The target was the tail protein from Pogseptimavirus.

Target sequence: MSVLDQKTYDIILEEGADFGLRLRLKETELQCTQHPVTGNDENCVEVETPINLTYQEFTGSIADSLEDSATDIGSFTFQKTDAVNGVVDMSLGRAEVTAMLPYAQPTRDKYSPRIRFLGYYDVLVRDTQSDVVTRIMQGKVYFSDGVV

Starting nanobody (VHH), numbered sequentially along the chain: QVQLVESGGGLVQAGGSLRLSCAASGRTDGIYGTGWFRQAQGKEREFVATIDWISGSTYYTNSVKGRFTISRDDATNTVYLQMNSLKPEDTAIYYCAALRYMPNRSLGEIEIEIYWGQGTQVTVSS

Predicted complex (target, then binder):
């Protein structure tokens, strides 16, 4: 199962510190012209467009497993700091980080004994107009012990 | 440059089956398929099916549960949608989508890119 970790974004929370991660969402489309004789696509270019987040609501949770019976450990806060241009900030305050400490377990995923496994997280986006929910981000969450 | 190519669409009678495939070509490092979306004429693009890249768990919109199956072949970077018991309301352009994560540690940011394919038409006649 370790091969699956290569396609995720893992988070390390630091004891005593706030956590912040800025998400920039965009979509990319290949735009081509048609050959006037064959009708085949040619002269293709990538067009990137920021995703307008005005009607998109974000939730993100940390749990101890990927199963339905998992224990909830906590939730991220999201602020759409530039919704029209696809920017949303994902955060945890240091009080929330500290409250998660009892869930941290020793792990062999990292070679440092100060780094423990906390759980799995995902980020879901709900389109408030259609009520469609999409998972856009997931990974493991680790906890790093502070020295202060 | 990344190109997503859908195939397998077409015209089929109600009750029939189609298998869509989506292959990624070009610079495919860090790119993987997340699922299928569809857009019927005059409607917004809607979610159909997704596969969790870590757990392999699948998720479906309610109208397709039990009829559609999403799968992925990591060796070929190909995402499939098996569509059985097709209904006229399944008529739409079907798009595959892929995600790429582009972290920038020095800025405390991550770019999340959704790549869309060009779409393949599925038409289900009654």

All structures and effects on binding described here were computed, and none was tested by experiment.

The first design swapped binder Trp53 to Ala and Ile54 to Leu, and predicted affinity hardly changed. In CDR2, Ala53 gave up the indole's contact with target Lys7, while Leu54 kept target Gln138 but lost Thr8. The large ring therefore seemed dispensable, at least alongside Leu54.

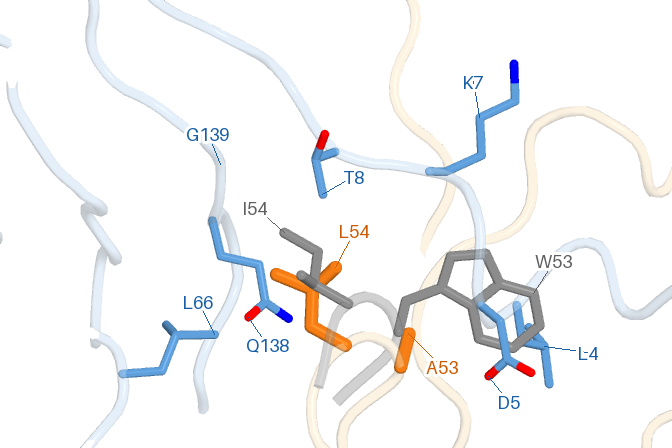
Trp53 to Ala and Ile54 to Leu, with old side chains in gray, new ones in orange, and target residues including Lys7, Thr8 and Gln138 in blue. These views use one predicted model apiece and draw its polar contacts as dashes; the text follows the consensus of the predictions, so the two can differ.

Swapping Leu99 to Tyr and Glu109 to Phe in CDR3 was expected to reduce affinity sharply. Leu99 had rested on target Ile136, and Glu109 had formed a salt bridge with target Arg24. The variant could not be placed reliably, so the lost charge pair and crowding by tyrosine remained only possible causes.

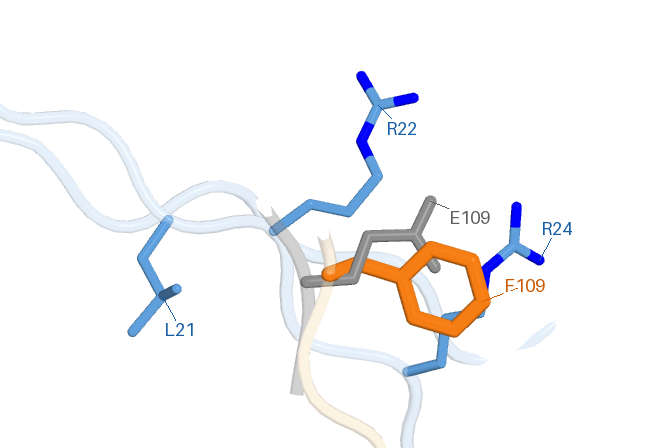
Glu109 to Phe, with target Leu21, Arg22 and Arg24.

With Asp52 to Asn in CDR2 and Tyr115 to His in CDR3, the design ranked worse. In the parent sequence, Asp52 hydrogen-bonded to target Gln138 and Tyr115 lay against target Thr28. Removing the charge or shrinking the ring may have mattered, but the new complex was too uncertain to tell.

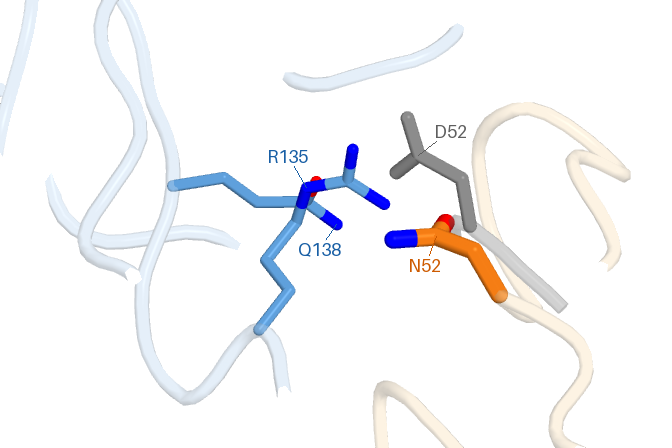
Asp52 to Asn, with target Arg135 and Gln138.

Predicted affinity fell when Ile54 to Thr was paired with Tyr115 to Glu. Thr54 gained a hydrogen bond to target Gln138, but Glu115, still touching target Thr28, sat near target Glu46, where like charges probably repelled. Binder Tyr101 also left target Ile136 and Met137 for the backbone of Thr8 and Tyr9.

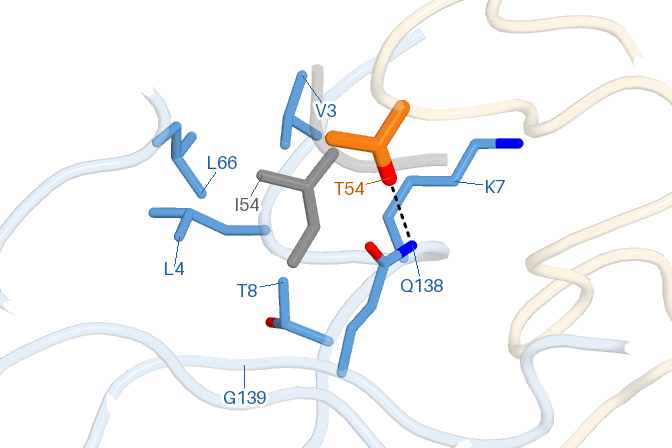
Ile54 to Thr, with target Lys7, Thr8 and Gln138.

Glu109 to Leu and Glu111 to Arg were together expected to hurt badly. These CDR3 glutamates had formed salt bridges with target Arg24 and Lys26, respectively. No dependable model emerged, but removing both acids and presenting arginine to a positively charged strand was a plausible explanation.

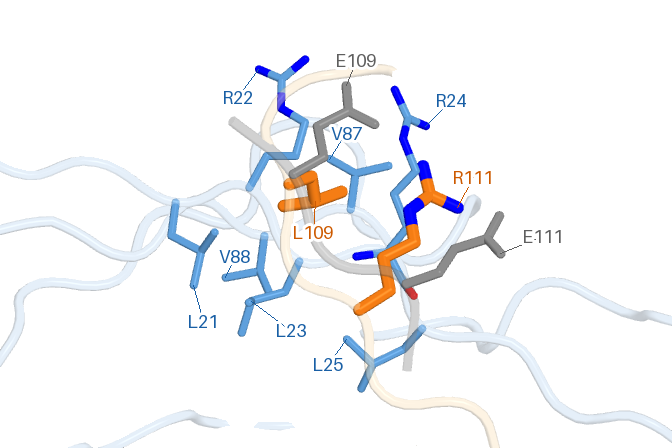
Glu109 to Leu and Glu111 to Arg, overlaid on the parent's pose, with target Arg22, Leu23 and Arg24.

A design combining Asp52 to Asn with Ser55 to Trp ranked worse. Binder Ser55 had only grazed target Leu66, and the variant's position on the target was unresolved. Both designs containing Asn52 had fared poorly, hinting that the acid near target Gln138 was useful, although neither tested that swap alone.

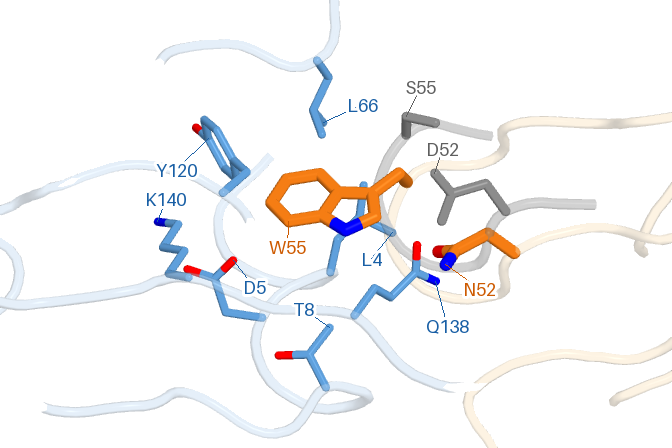
Asp52 to Asn and Ser55 to Trp, overlaid on the parent's pose, with target Leu66 and Gln138.

Changing Glu113 to Gln and Ile114 to Glu in CDR3 was expected to reduce affinity. Gln113 replaced a like-charge encounter with target Glu48 by a hydrogen bond. Glu114 kept the backbone bonds to target Lys26 and Thr28 but lost the packing against Glu27 and Ile51, which may have outweighed that relief.

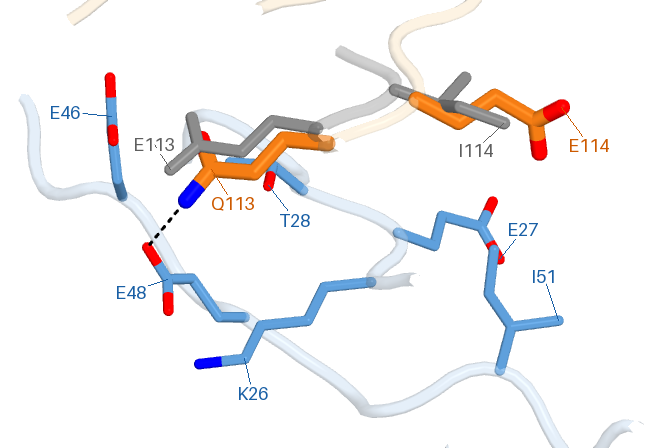
Glu113 to Gln and Ile114 to Glu, with target Glu27, Glu48 and Ile51.

Tyr32 to Ile in CDR1, together with Ile54 to Leu, left predicted affinity about level. Ile32 retained target Lys7 and added Ile136, while Leu54 exchanged target Thr8 for Leu4 and stayed on Gln138. Both aliphatic side chains appeared to fit, without a clear advantage.

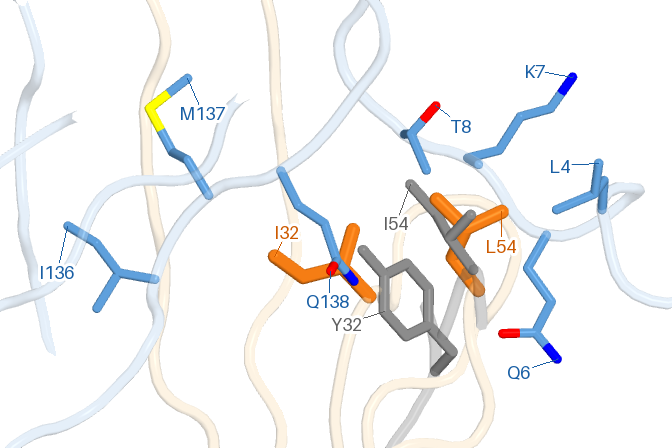
Tyr32 to Ile and Ile54 to Leu, with target Leu4, Lys7, Ile136 and Gln138.

The next design, Ile110 to Glu with Glu113 to Arg, ranked worse. Ile110 of CDR3 had nestled among target Tyr9, Leu21, Leu23 and Met137, and glutamate lost the latter two, probably because a charge suited this hydrophobic patch poorly. Arg113 formed a salt bridge with target Glu48 but also approached the positive Lys26.

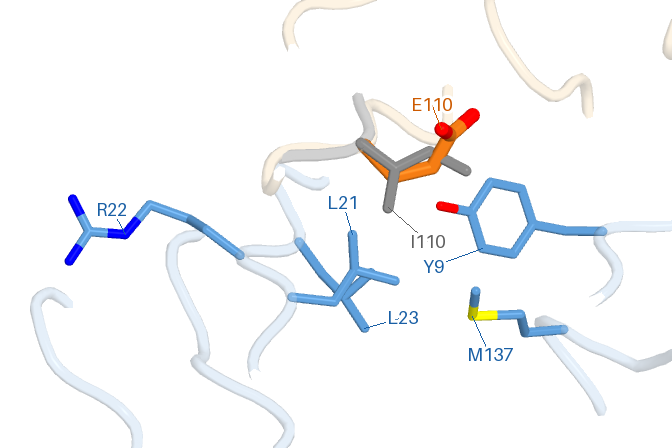
Ile110 to Glu, with target Tyr9, Leu21, Leu23 and Met137.

With Tyr101 to Glu and Ile110 to Asp, predicted affinity fell steeply. Both original CDR3 side chains had touched target Met137, and Tyr101 had hydrogen-bonded to the backbone of target Ile136. The model gave no trustworthy new contacts, though burying acids against this nonpolar surface would likely be costly.

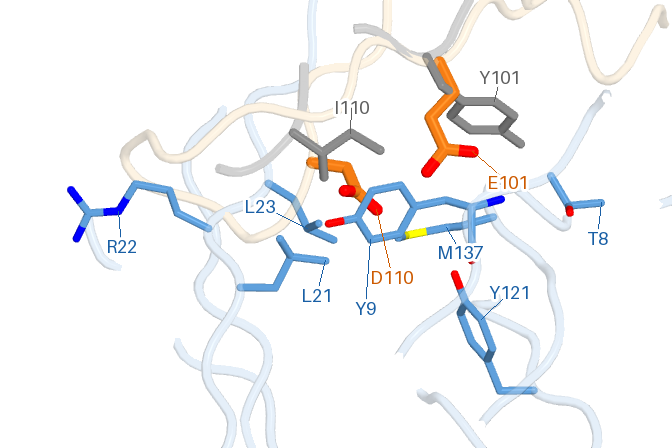
Tyr101 to Glu and Ile110 to Asp, overlaid on the parent's pose, with target Tyr9, Leu23 and Met137.

Pairing Tyr101 to Asp with Ile112 to Tyr gave a design that ranked far worse. Binder Ile112 had lain against target Leu25 and Met137 while its backbone bonded to Arg24 and Lys26. An acid at 101 or a bulky ring at 112 could have disrupted this region, but no reliable arrangement was found.

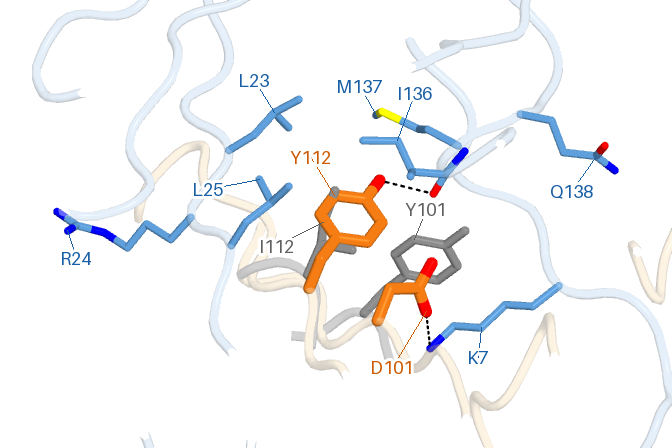
Tyr101 to Asp and Ile112 to Tyr, with target Leu25, Ile136 and Met137.

Ile54 to Leu and Tyr101 to Met were expected to enhance affinity, and this design replaced the starting one as the parent sequence. Met101 gave up the hydrogen bond to target Ile136 but lay against Tyr9 and Met137, suggesting that a flexible nonpolar chain suited the patch. Leu54 stayed on target Gln138, and binder Ile112 gained contact with target Ile136. Earlier designs with Leu54 had been neutral, but neither swap was tested alone.

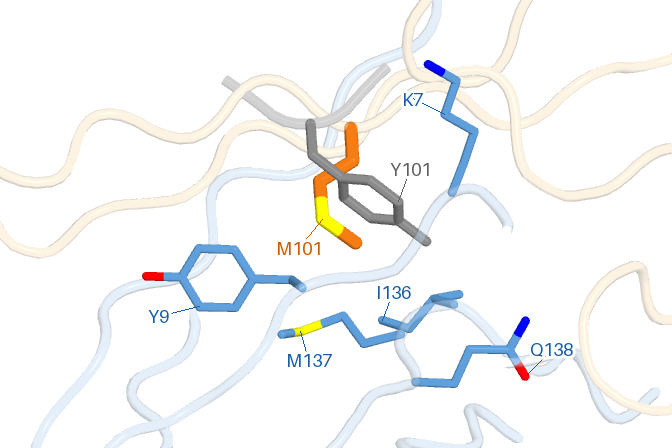
Tyr101 to Met, with target Tyr9, Ile136 and Met137.

Swapping Gly108 to Arg and Ile110 to Val made little difference to predicted affinity, and neither was kept. Arg108 in CDR3 preserved the backbone bond to target Arg22. Val110 no longer reached target Met137 but still met Tyr9, Leu21 and Leu23, apparently enough of the hydrophobic patch.

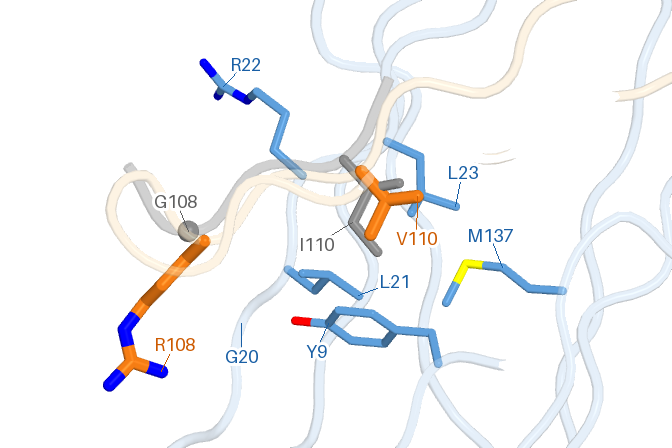
Gly108 to Arg and Ile110 to Val, with target Tyr9, Leu21, Arg22 and Leu23.

The design with Tyr32 to Ile and Ile114 to Leu ranked far better and became the parent sequence. Ile32 touched target Lys7 and Ile136, as Tyr32 had in the preceding parent, but lacked its hydrogen bond to the Ile136 backbone. Leu114 kept the same backbone bonds and packing against target Glu27 and Ile51, and binder Leu99 regained target Ile136. These modest shifts did not explain so large a gain or show which swap mattered.

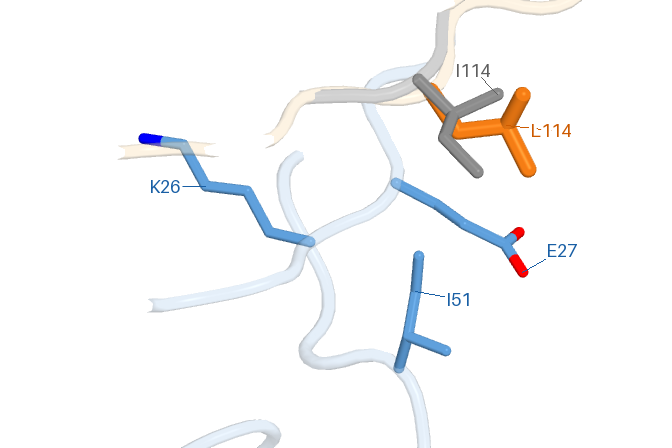
Ile114 to Leu, with target Lys26, Glu27 and Ile51.

Gly108 to Val with Tyr115 to Asn was expected to hurt. Val108 met target Leu21 and restored a backbone bond to Arg22 that the parent sequence had lost. Asn115, however, only brushed target Thr28, and binder Glu113 lost a salt bridge it had acquired with target Lys26. Losing the ring's packing may have contributed.

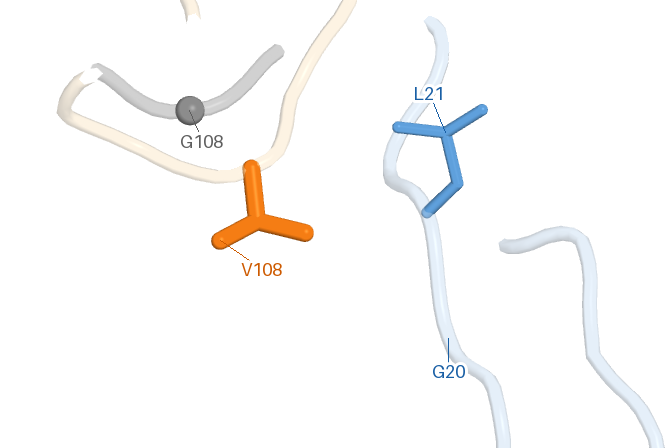
Gly108 to Val, with target Gly20 and Leu21.

Predicted affinity held roughly steady with Ile110 to Val and Tyr115 to His, so the parent sequence stayed. Val110 reached the same hydrophobic target residues as isoleucine, and His115 remained against target Thr28. Smaller side chains seemed acceptable when they preserved this packing.

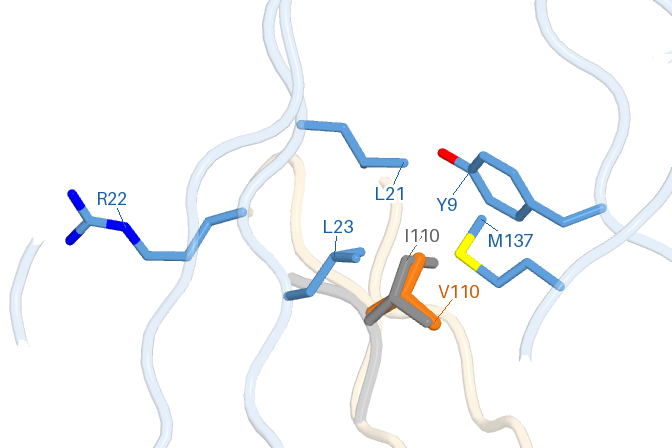
Ile110 to Val, with target Tyr9, Leu21, Leu23 and Met137.

With Asp52 to Glu and Tyr115 to Phe, predicted affinity rose, and both swaps were kept. Asp52 had by then formed a salt bridge with target Arg135, which Glu52 maintained. Phe115 still rested on target Thr28, suggesting that the hydroxyl was unnecessary. With their partners unchanged, the contacts left the gain unexplained.

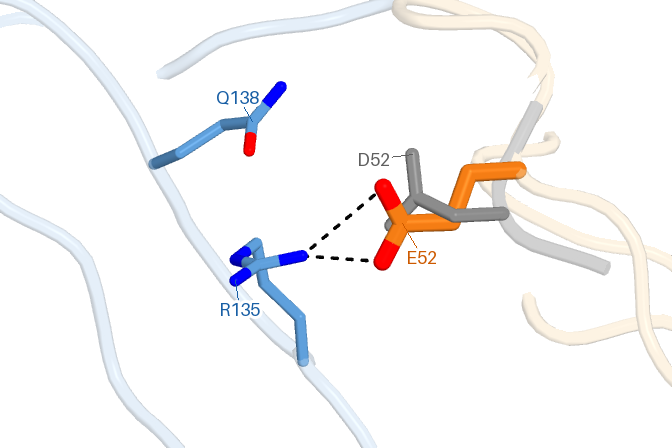
Asp52 to Glu, with target Arg135 and Gln138.

This design was the best overall, ranking far better than the start, with a confidently predicted interface. It carried Tyr32 to Ile, Asp52 to Glu, Ile54 to Leu, Tyr101 to Met, Ile114 to Leu and Tyr115 to Phe.

Final sequence: QVQLVESGGGLVQAGGSLRLSCAASGRTDGIIGTGWFRQAQGKEREFVATIEWLSGSTYYTNSVKGRFTISRDDATNTVYLQMNSLKPEDTAIYYCAALRMMPNRSLGEIEIELFWGQGTQVTVSS

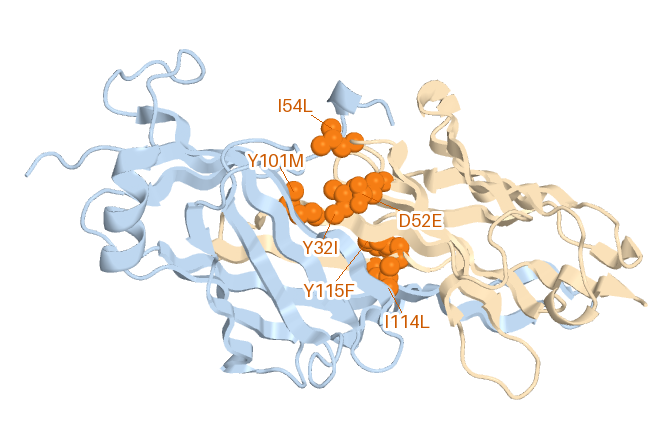
The whole final complex, with the target pale blue, the binder pale orange and side chains that differ from the start as orange spheres.

Overall, the predictions favored a CDR3 that paired its backbone, at binder positions 110, 112 and 114, with the target strand from Arg22 to Thr28. Those positions suited aliphatic side chains: Ile or Val at 110 for the patch around target Tyr9, Leu21 and Leu23, Ile at 112 and Leu at 114. Acids were favored at binder 109, 111 and 52, facing target Arg24, Lys26 and Arg135. Around this core, the best model had nonpolar residues at 32, 54, 99 and 101, and a ring at 115 against target Thr28.

Since every swap came paired with another, the lessons for single positions remained inferences. The predictions disfavored designs with acids at binder 101, 110, 114 or 115, without the negative charge at 52, 109 or 111, with tyrosine at 99 or 112, or without a ring at 115.